The binder covered a largely helical surface on a pentatricopeptide repeat-containing protein from durum wheat (Triticum turgidum subsp. durum). That surface mixed methionines and other hydrophobic side chains with polar and charged ones, and the 68-residue minibinder laid two helices across it.

Target sequence: MSMLEMGRQVHAHSLKNITDKDAAMTNALLTMYSDCGCIDDAWRVFESNDIVDVISYNSMILALGQHAQPKEAAELFRQMKFSGLIPDEQTR

Starting binder: SDKKRLKKLLRKLMRFARKSFRRRLKNFIKFLKKEGISPAEQKEIVASLYKTHMKVMSALQRKLKKAQ

Folding the sequences together gives this model.
């Protein structure tokens, strides 16, 4: 089974079982989609979260960097900083 | 069972993420330098990514133990 096939099954599980969807699963999906060249799917995963936190941002930042979009990655990092996402703030 | 199969899939994805992190980070740093991102900002981004990587690995391990 390919990495993409494995990730798509985990992704489908997260859609069926929303309570199992968390930052670690989001990171795994973003890592897999980015490494497979599926950056649009990675964006879809990132944007599907109502709760955007540091883990989700950093997972997408590395995905963009891995997909040769370092300018976009740096811009997303700055957006995270300016939005006030830090460990001692509410992550909602 | 679906639970057992999901645990196996997550373990494989977790292993991939762990093994590939340094390669992915090294390539990202190379691209940041080419784009002219300052060394200070590069260090800030790298530190944040490393901290996130450690948190994610710990969270996945707890998730796999909980499923036992």
């Amino acid at each position: 089974m390919s990495m993409l096939e494995m990730g798509r099954q985990v992704h489908a599980h997260s859609l069926k079982n929303i309570t199992d969807k968390d930052a670690a699963m989001t990171n795994a999906l973003l890592t897999m989609y980015s490494d497979c060249g599926c950056i649009d799917d990675a964006w879809r995963v990132f944007e599907s979260n109502d709760i955007v936190d540091v883990i989700s941002y950093n997972s997408m930042i590395l995905a963009l960097g891995q997909h040769a979009q370092p300018k976009e990655a740096a811009e997303l990092f700055r957006q995270m900083k300016f939005s006030g996402l830090i460990p001692d703030e509410q992550t909602r | 069972s679906d639970k057992k199969r999901l645990k196996k899939l997550l373990r494989k994805l977790m292993r991939f993420a762990r093994k590939s992190f340094r390669r992915r980070l090294k390539n990202f740093i190379k691209f940041l330098k080419k784009e002219g991102i300052s060394p200070a900002e590069q260090k800030e981004i790298v530190a944040s990514l490393y901290k996130t990587h450690m948190k994610v690995m710990s969270a996945l391990q707890r998730k796999l133990k909980k499923a036992q």

All structures and changes in binding described here came from prediction, not measurement. Each design made one or two swaps in the parent, the best binder up to that point, and was compared with it.

## Design 1: F16L + S48D

Swapping in F16L + S48D was predicted to leave a weaker binder. Phe16 had rested against the target's Met3, Thr31 and Asp35, whereas the smaller leucine reached only Met32. Asp48 kept the serine's hydrogen bonds to target Asn58 but brought a charge against target Phe77. Either the lost packing or a partly buried charge could have been responsible.

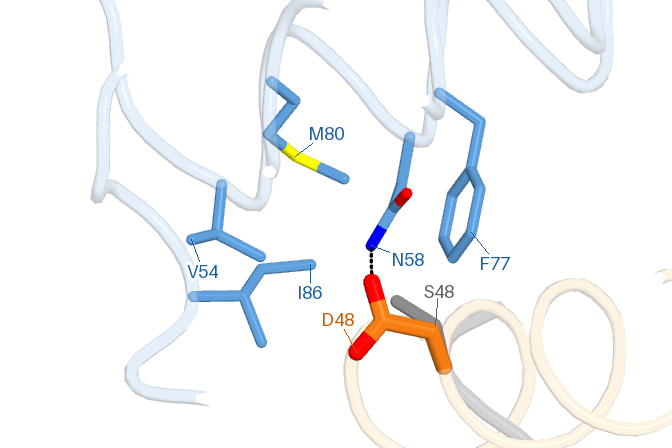
S48D near target Asn58, Phe77 and Met80, with the old side chain gray, the new one orange and target residues blue. Only one of the repeated predictions is pictured each time, with dashes for its possible hydrogen bonds; some don't hold up in repeat predictions, and the text doesn't count them.

## Design 2: R24Q + K51E

If R24Q + K51E were made, binding would probably be compromised, according to the prediction. Gln24 still met the target's Leu62 and Gln66 but lacked the arginine's contact with Thr31. Position 51 had no lasting target contact as either lysine or glutamate. That made the shortened, uncharged side chain at 24 the likelier cause, though the swaps were not separated.

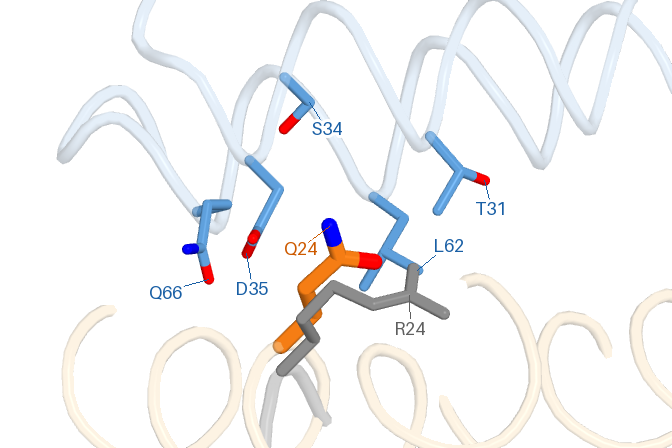
R24Q with target Thr31, Asp35, Leu62 and Gln66.

## Design 3: L9M

L9M was flagged as likely to leave predicted affinity unchanged. Methionine lay against the target's Met6 and Gln9 just as leucine had, so two hydrophobic side chains of similar size appeared to do the same job. The parent was kept.

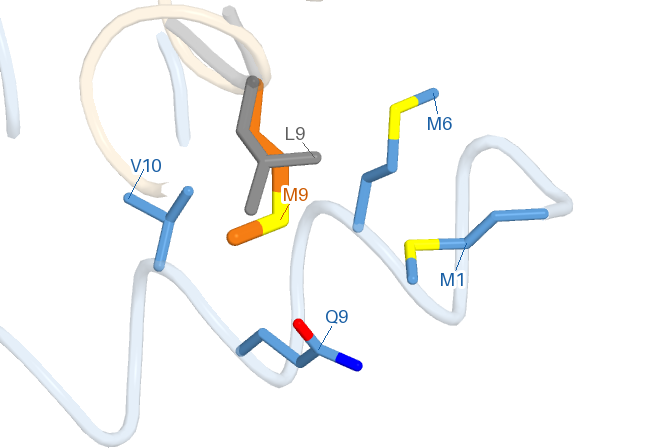
L9M beside target Met6, Gln9 and Val10.

## Design 4: I37T + L49G

The pair I37T + L49G gave a weaker binder in the model. Ile37, in the binder's loop, had touched target Ala74, while threonine only grazed Phe77. Leu49 had packed against target Asn58 and Leu62, and glycine left almost none of that contact. The binder shifted, its Phe21 losing target Leu62 and its Arg24 losing Gln66. Glycine removes bulk and tends to loosen helices, which may have contributed.

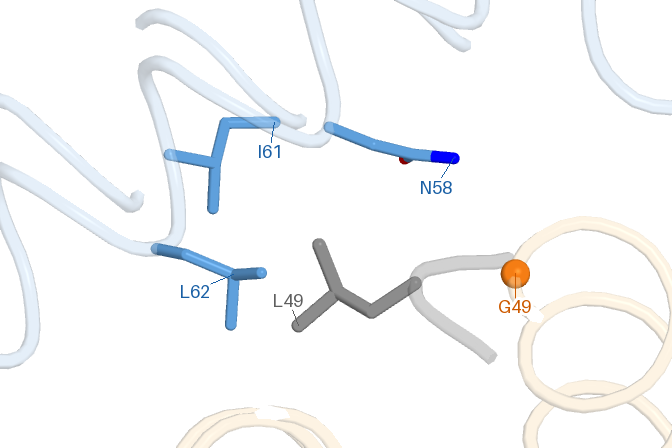
L49G facing target Asn58, Ile61 and Leu62.

## Design 5: R5N

With R5N, predicted binding was essentially untouched. Arg5 had formed a hydrogen bond to target Gln9, and the shorter asparagine found no steady partner. A bond at the edge of an interface competes with water, which may explain why this one seemed dispensable. The swap was not carried forward.

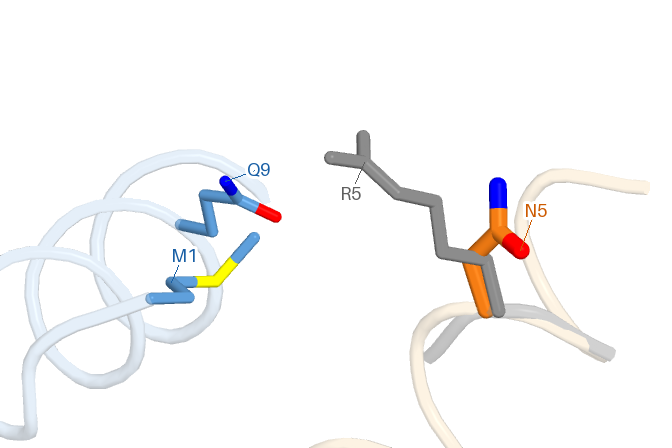
R5N near target Met1 and Gln9.

## Design 6: S48I

S48I drew a flag for a large predicted loss of affinity. Ser48 had hydrogen-bonded to target Asn58, including through the backbone. With isoleucine, no reliable bound arrangement emerged, so the new contacts could not be read. A bulky, branched side chain without a hydroxyl plausibly fitted badly in this close, polar contact.

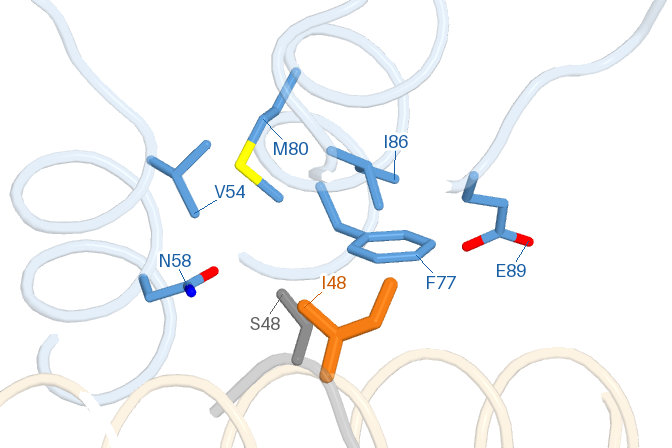
S48I among target Val54, Asn58, Phe77 and Met80.

## Design 7: N27I

Swapping in N27I was expected to make a stronger binder. Asn27 had made no consistent contact, whereas isoleucine settled against target Gln66. The carbon portion of a glutamine can support hydrophobic packing, and isoleucine also suits a helix better than asparagine does. The gain came even though binder Arg5 lost its bond to target Gln9 and binder Ile37 lost target Ala74. This design became the parent.

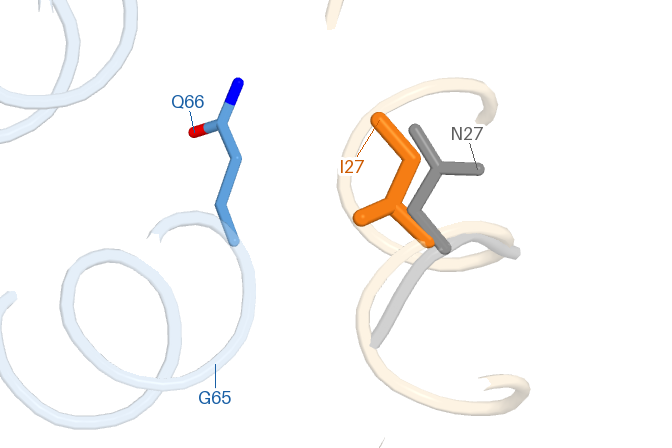
N27I beside target Gly65 and Gln66.

## Design 8: L9M

Made on the new parent, L9M again left computed binding about where it was. Both side chains contacted the target's Met6 and Gln9, and methionine's flexibility brought no additional partner. Leu9 stayed.

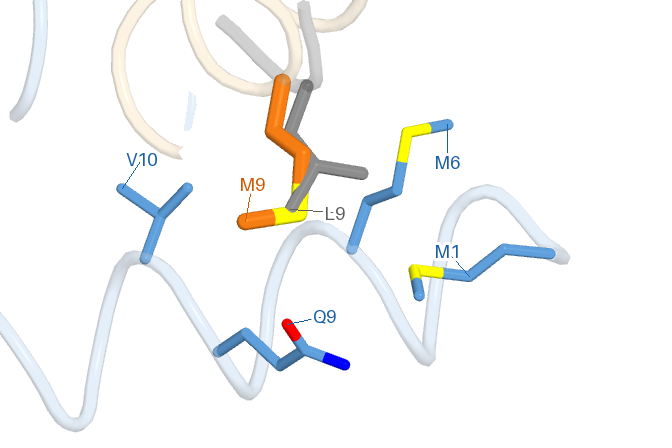
L9M with target Met1, Met6, Gln9 and Val10.

## Design 9: E41F

E41F was flagged as making little difference to predicted affinity. Glu41 had formed a salt bridge with target Arg78, and phenylalanine instead leaned on both Phe77 and Arg78. The aromatic packing apparently made up for the lost ion pair without exceeding it, and the parent remained.

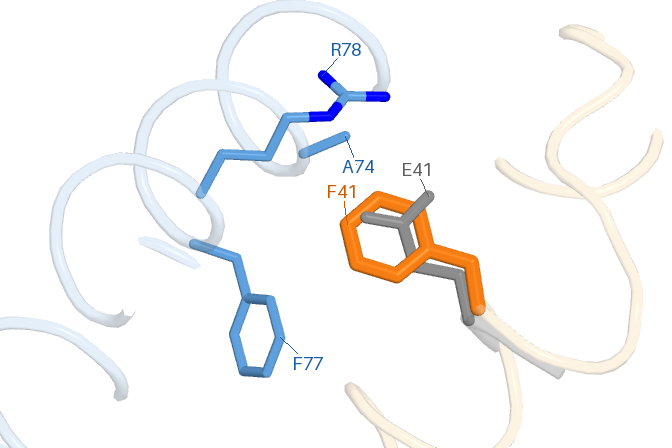
E41F against target Ala74, Phe77 and Arg78.

## Design 10: K55E

The K55E swap yielded an equally good binder in the prediction. Lys55 had only brushed the target's Ile55, Asp88, Glu89 and Gln90, and glutamate brushed Ile55 alone. Reversing a charge near two acidic residues might have mattered, but these contacts were probably too loose. Lys55 was retained.

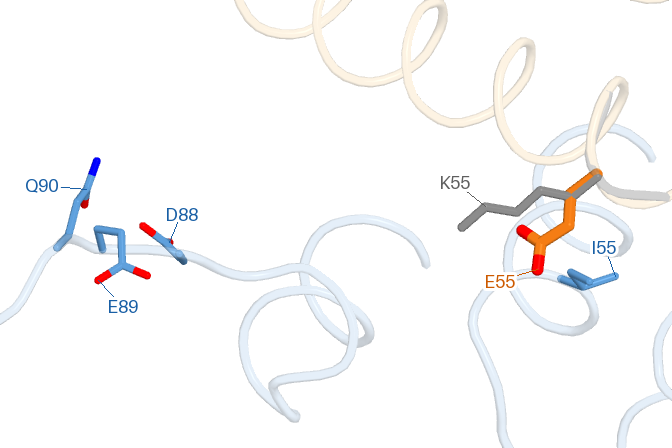
K55E near target Ile55, Asp88, Glu89 and Gln90.

## Design 11: R5I + S48M

If R5I + S48M were made, the model indicated, binding would be severely compromised. Arg5 was hardly engaged in this parent, and isoleucine made no stable contact. Ser48 had hydrogen-bonded to target Asn58 and the backbone of target Pro87. Methionine packed against the target's Asn58, Phe77 and Met80 but made none of those bonds. Since R5N had been tolerated and S48I had not, position 48 was the likelier culprit.

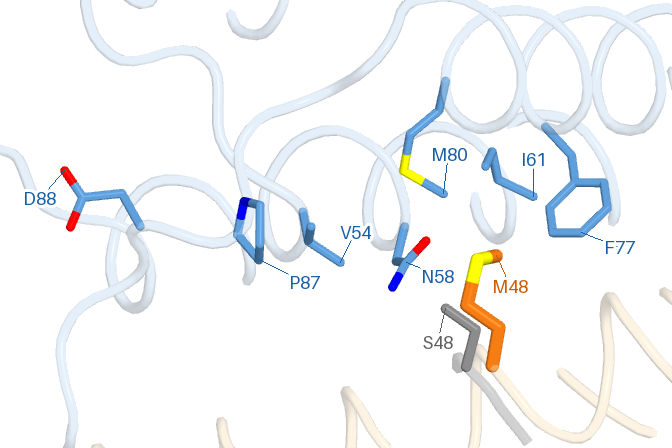
S48M among target Asn58, Phe77, Met80 and Pro87.

## Design 12: L10F

The flag on L10F was for no real change in predicted affinity. Leucine and phenylalanine both rested on target Met25. The larger ring was accommodated but reached nothing new, and Leu10 was kept.

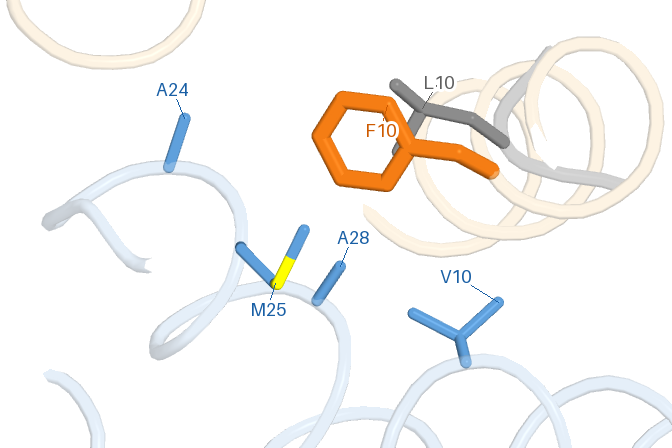
L10F near target Val10, Ala24, Met25 and Ala28.

## Design 13: F31M + E41P

Swapping in F31M + E41P was predicted to leave a far weaker binder. Met31 kept the phenylalanine's contacts with target Ala68 and Pro70, though without its flat ring. Pro41 gave up the salt bridge to target Arg78 and offered nothing in exchange, and binder Ile27 lost target Gln66. Proline may also have distorted the second helix, but neither swap was tested alone.

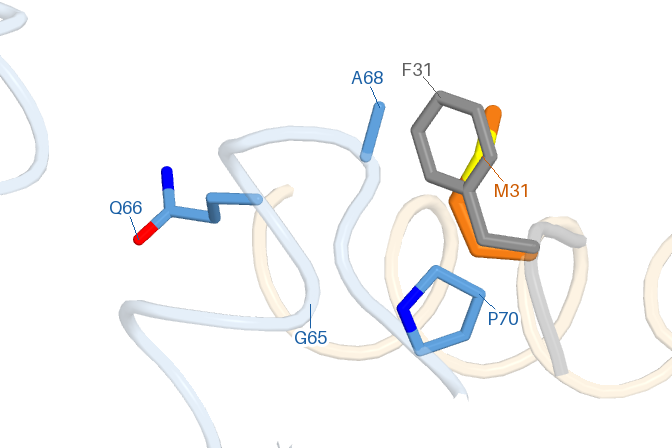
F31M beside target Gly65, Gln66, Ala68 and Pro70.

## Design 14: E41F + A59M

With E41F + A59M, modelled binding improved. Phe41 traded the salt bridge for packing on the target's Ala74, Phe77 and Arg78. Ala59 had skimmed target Ala24, and methionine skimmed both Ala24 and Ile55. Elsewhere, binder Leu13 gained target Met6 and binder Lys55 settled onto target Ile55. E41F alone had been neutral, which pointed to Met59 or the combination, although methionine's light contacts explained little. Both swaps entered the new parent.

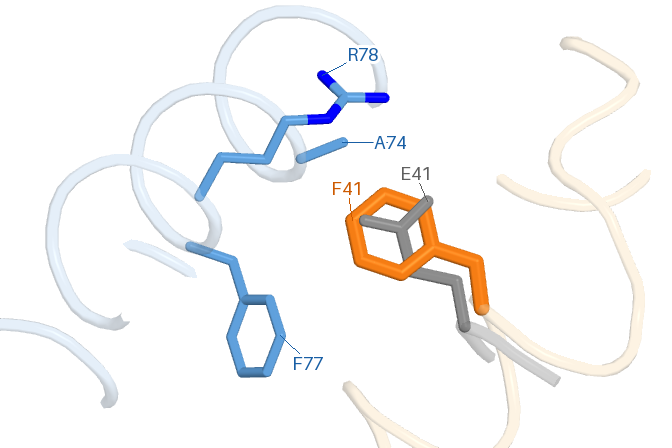
E41F alongside target Ala74, Phe77 and Arg78.

## Design 15: R24D

R24D raised a flag for a predicted affinity loss. In this parent, Arg24 hydrogen-bonded to target Thr31 and Gln66 and packed against both, as well as Leu62. Aspartate still touched Leu62 and Gln66, but lost the bonds and placed a negative charge near target Asp35. Together with Design 2, this suggested that the site preferred a long, positively charged side chain.

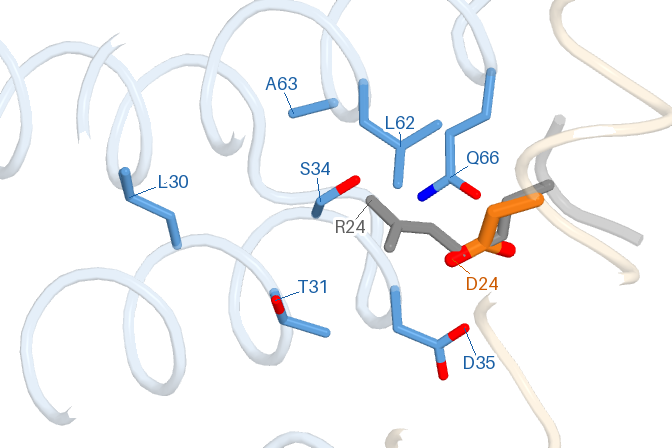
R24D among target Thr31, Asp35, Leu62 and Gln66.

## Design 16: L25F

Introducing L25F left a much weaker binder in the prediction. Leucine and phenylalanine each made only glancing contact with target Leu62, so direct contacts did not explain the drop. Binder Phe28 lost target Pro70, while binder Leu49 gained target Ile61. The larger ring may have disturbed how the binder's own helices fitted together.

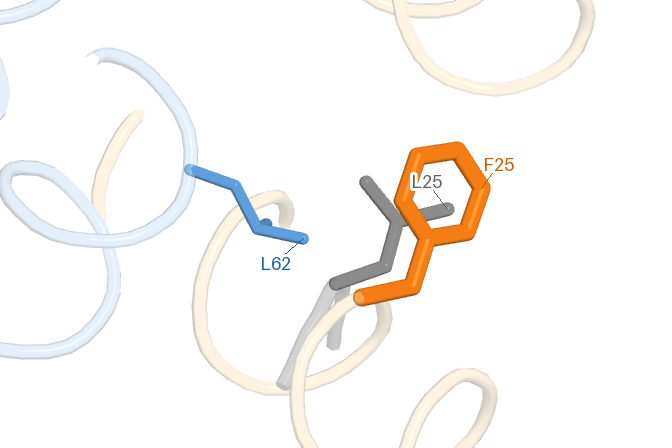
L25F near target Leu62.

## Design 17: M14L

If M14L were made, binding would probably be improved, the model suggested. Met14 had packed against target Ala24 alone, and leucine covered both Ala24 and Ala28. Its compact, branched shape seemed to suit the shallow surface formed by these alanines, and it had less flexibility to lose on binding. The swap was kept.

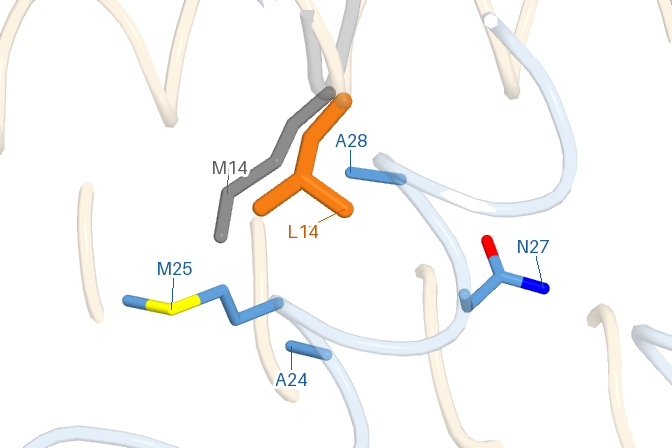
M14L facing target Ala24, Met25, Asn27 and Ala28.

## What this target wanted

The best binder overall was Design 17, carrying M14L + N27I + E41F + A59M. It was predicted to bind far better than the starting binder, with a confidently modelled interface.

Final binder: SDKKRLKKLLRKLLRFARKSFRRRLKIFIKFLKKEGISPAFQKEIVASLYKTHMKVMSMLQRKLKKAQ

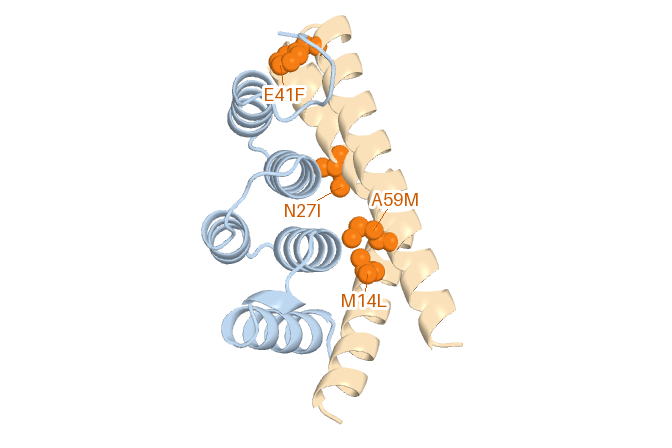
The whole final complex, with the target pale blue, the binder pale orange and the side chains that differ from the start as orange spheres.

The predictions favored a broad hydrophobic face on the first helix. Binder Leu13 and Phe16 covered the patch around target Met3, and binder Phe28 and Phe31 covered the patch around target Pro70, although none of these was varied alone. The single swaps that helped added modest aliphatic contacts: Leu14 on target Ala24 and Ala28, and Ile27 on target Gln66. On the second helix, Phe41 against target Phe77 and Arg78 helped only when paired with Met59, which finally rested on target Ala24.

Two polar positions appeared worth preserving. Binder position 24 did best with arginine, bonded to target Thr31 and Gln66 near acidic Asp35. Position 48 did best with a small, neutral serine, bonded to target Asn58. Binder positions 5, 9, 10 and 55 tolerated the single swaps tried without gaining from them.

The predictions argued against bulky hydrophobic side chains at 48, a negative charge at 24 and an aromatic ring at 25. On the less certain evidence of paired swaps, they also discouraged aspartate at 48, glutamine at 24, shrinking Phe16 or Leu49, and proline at 41.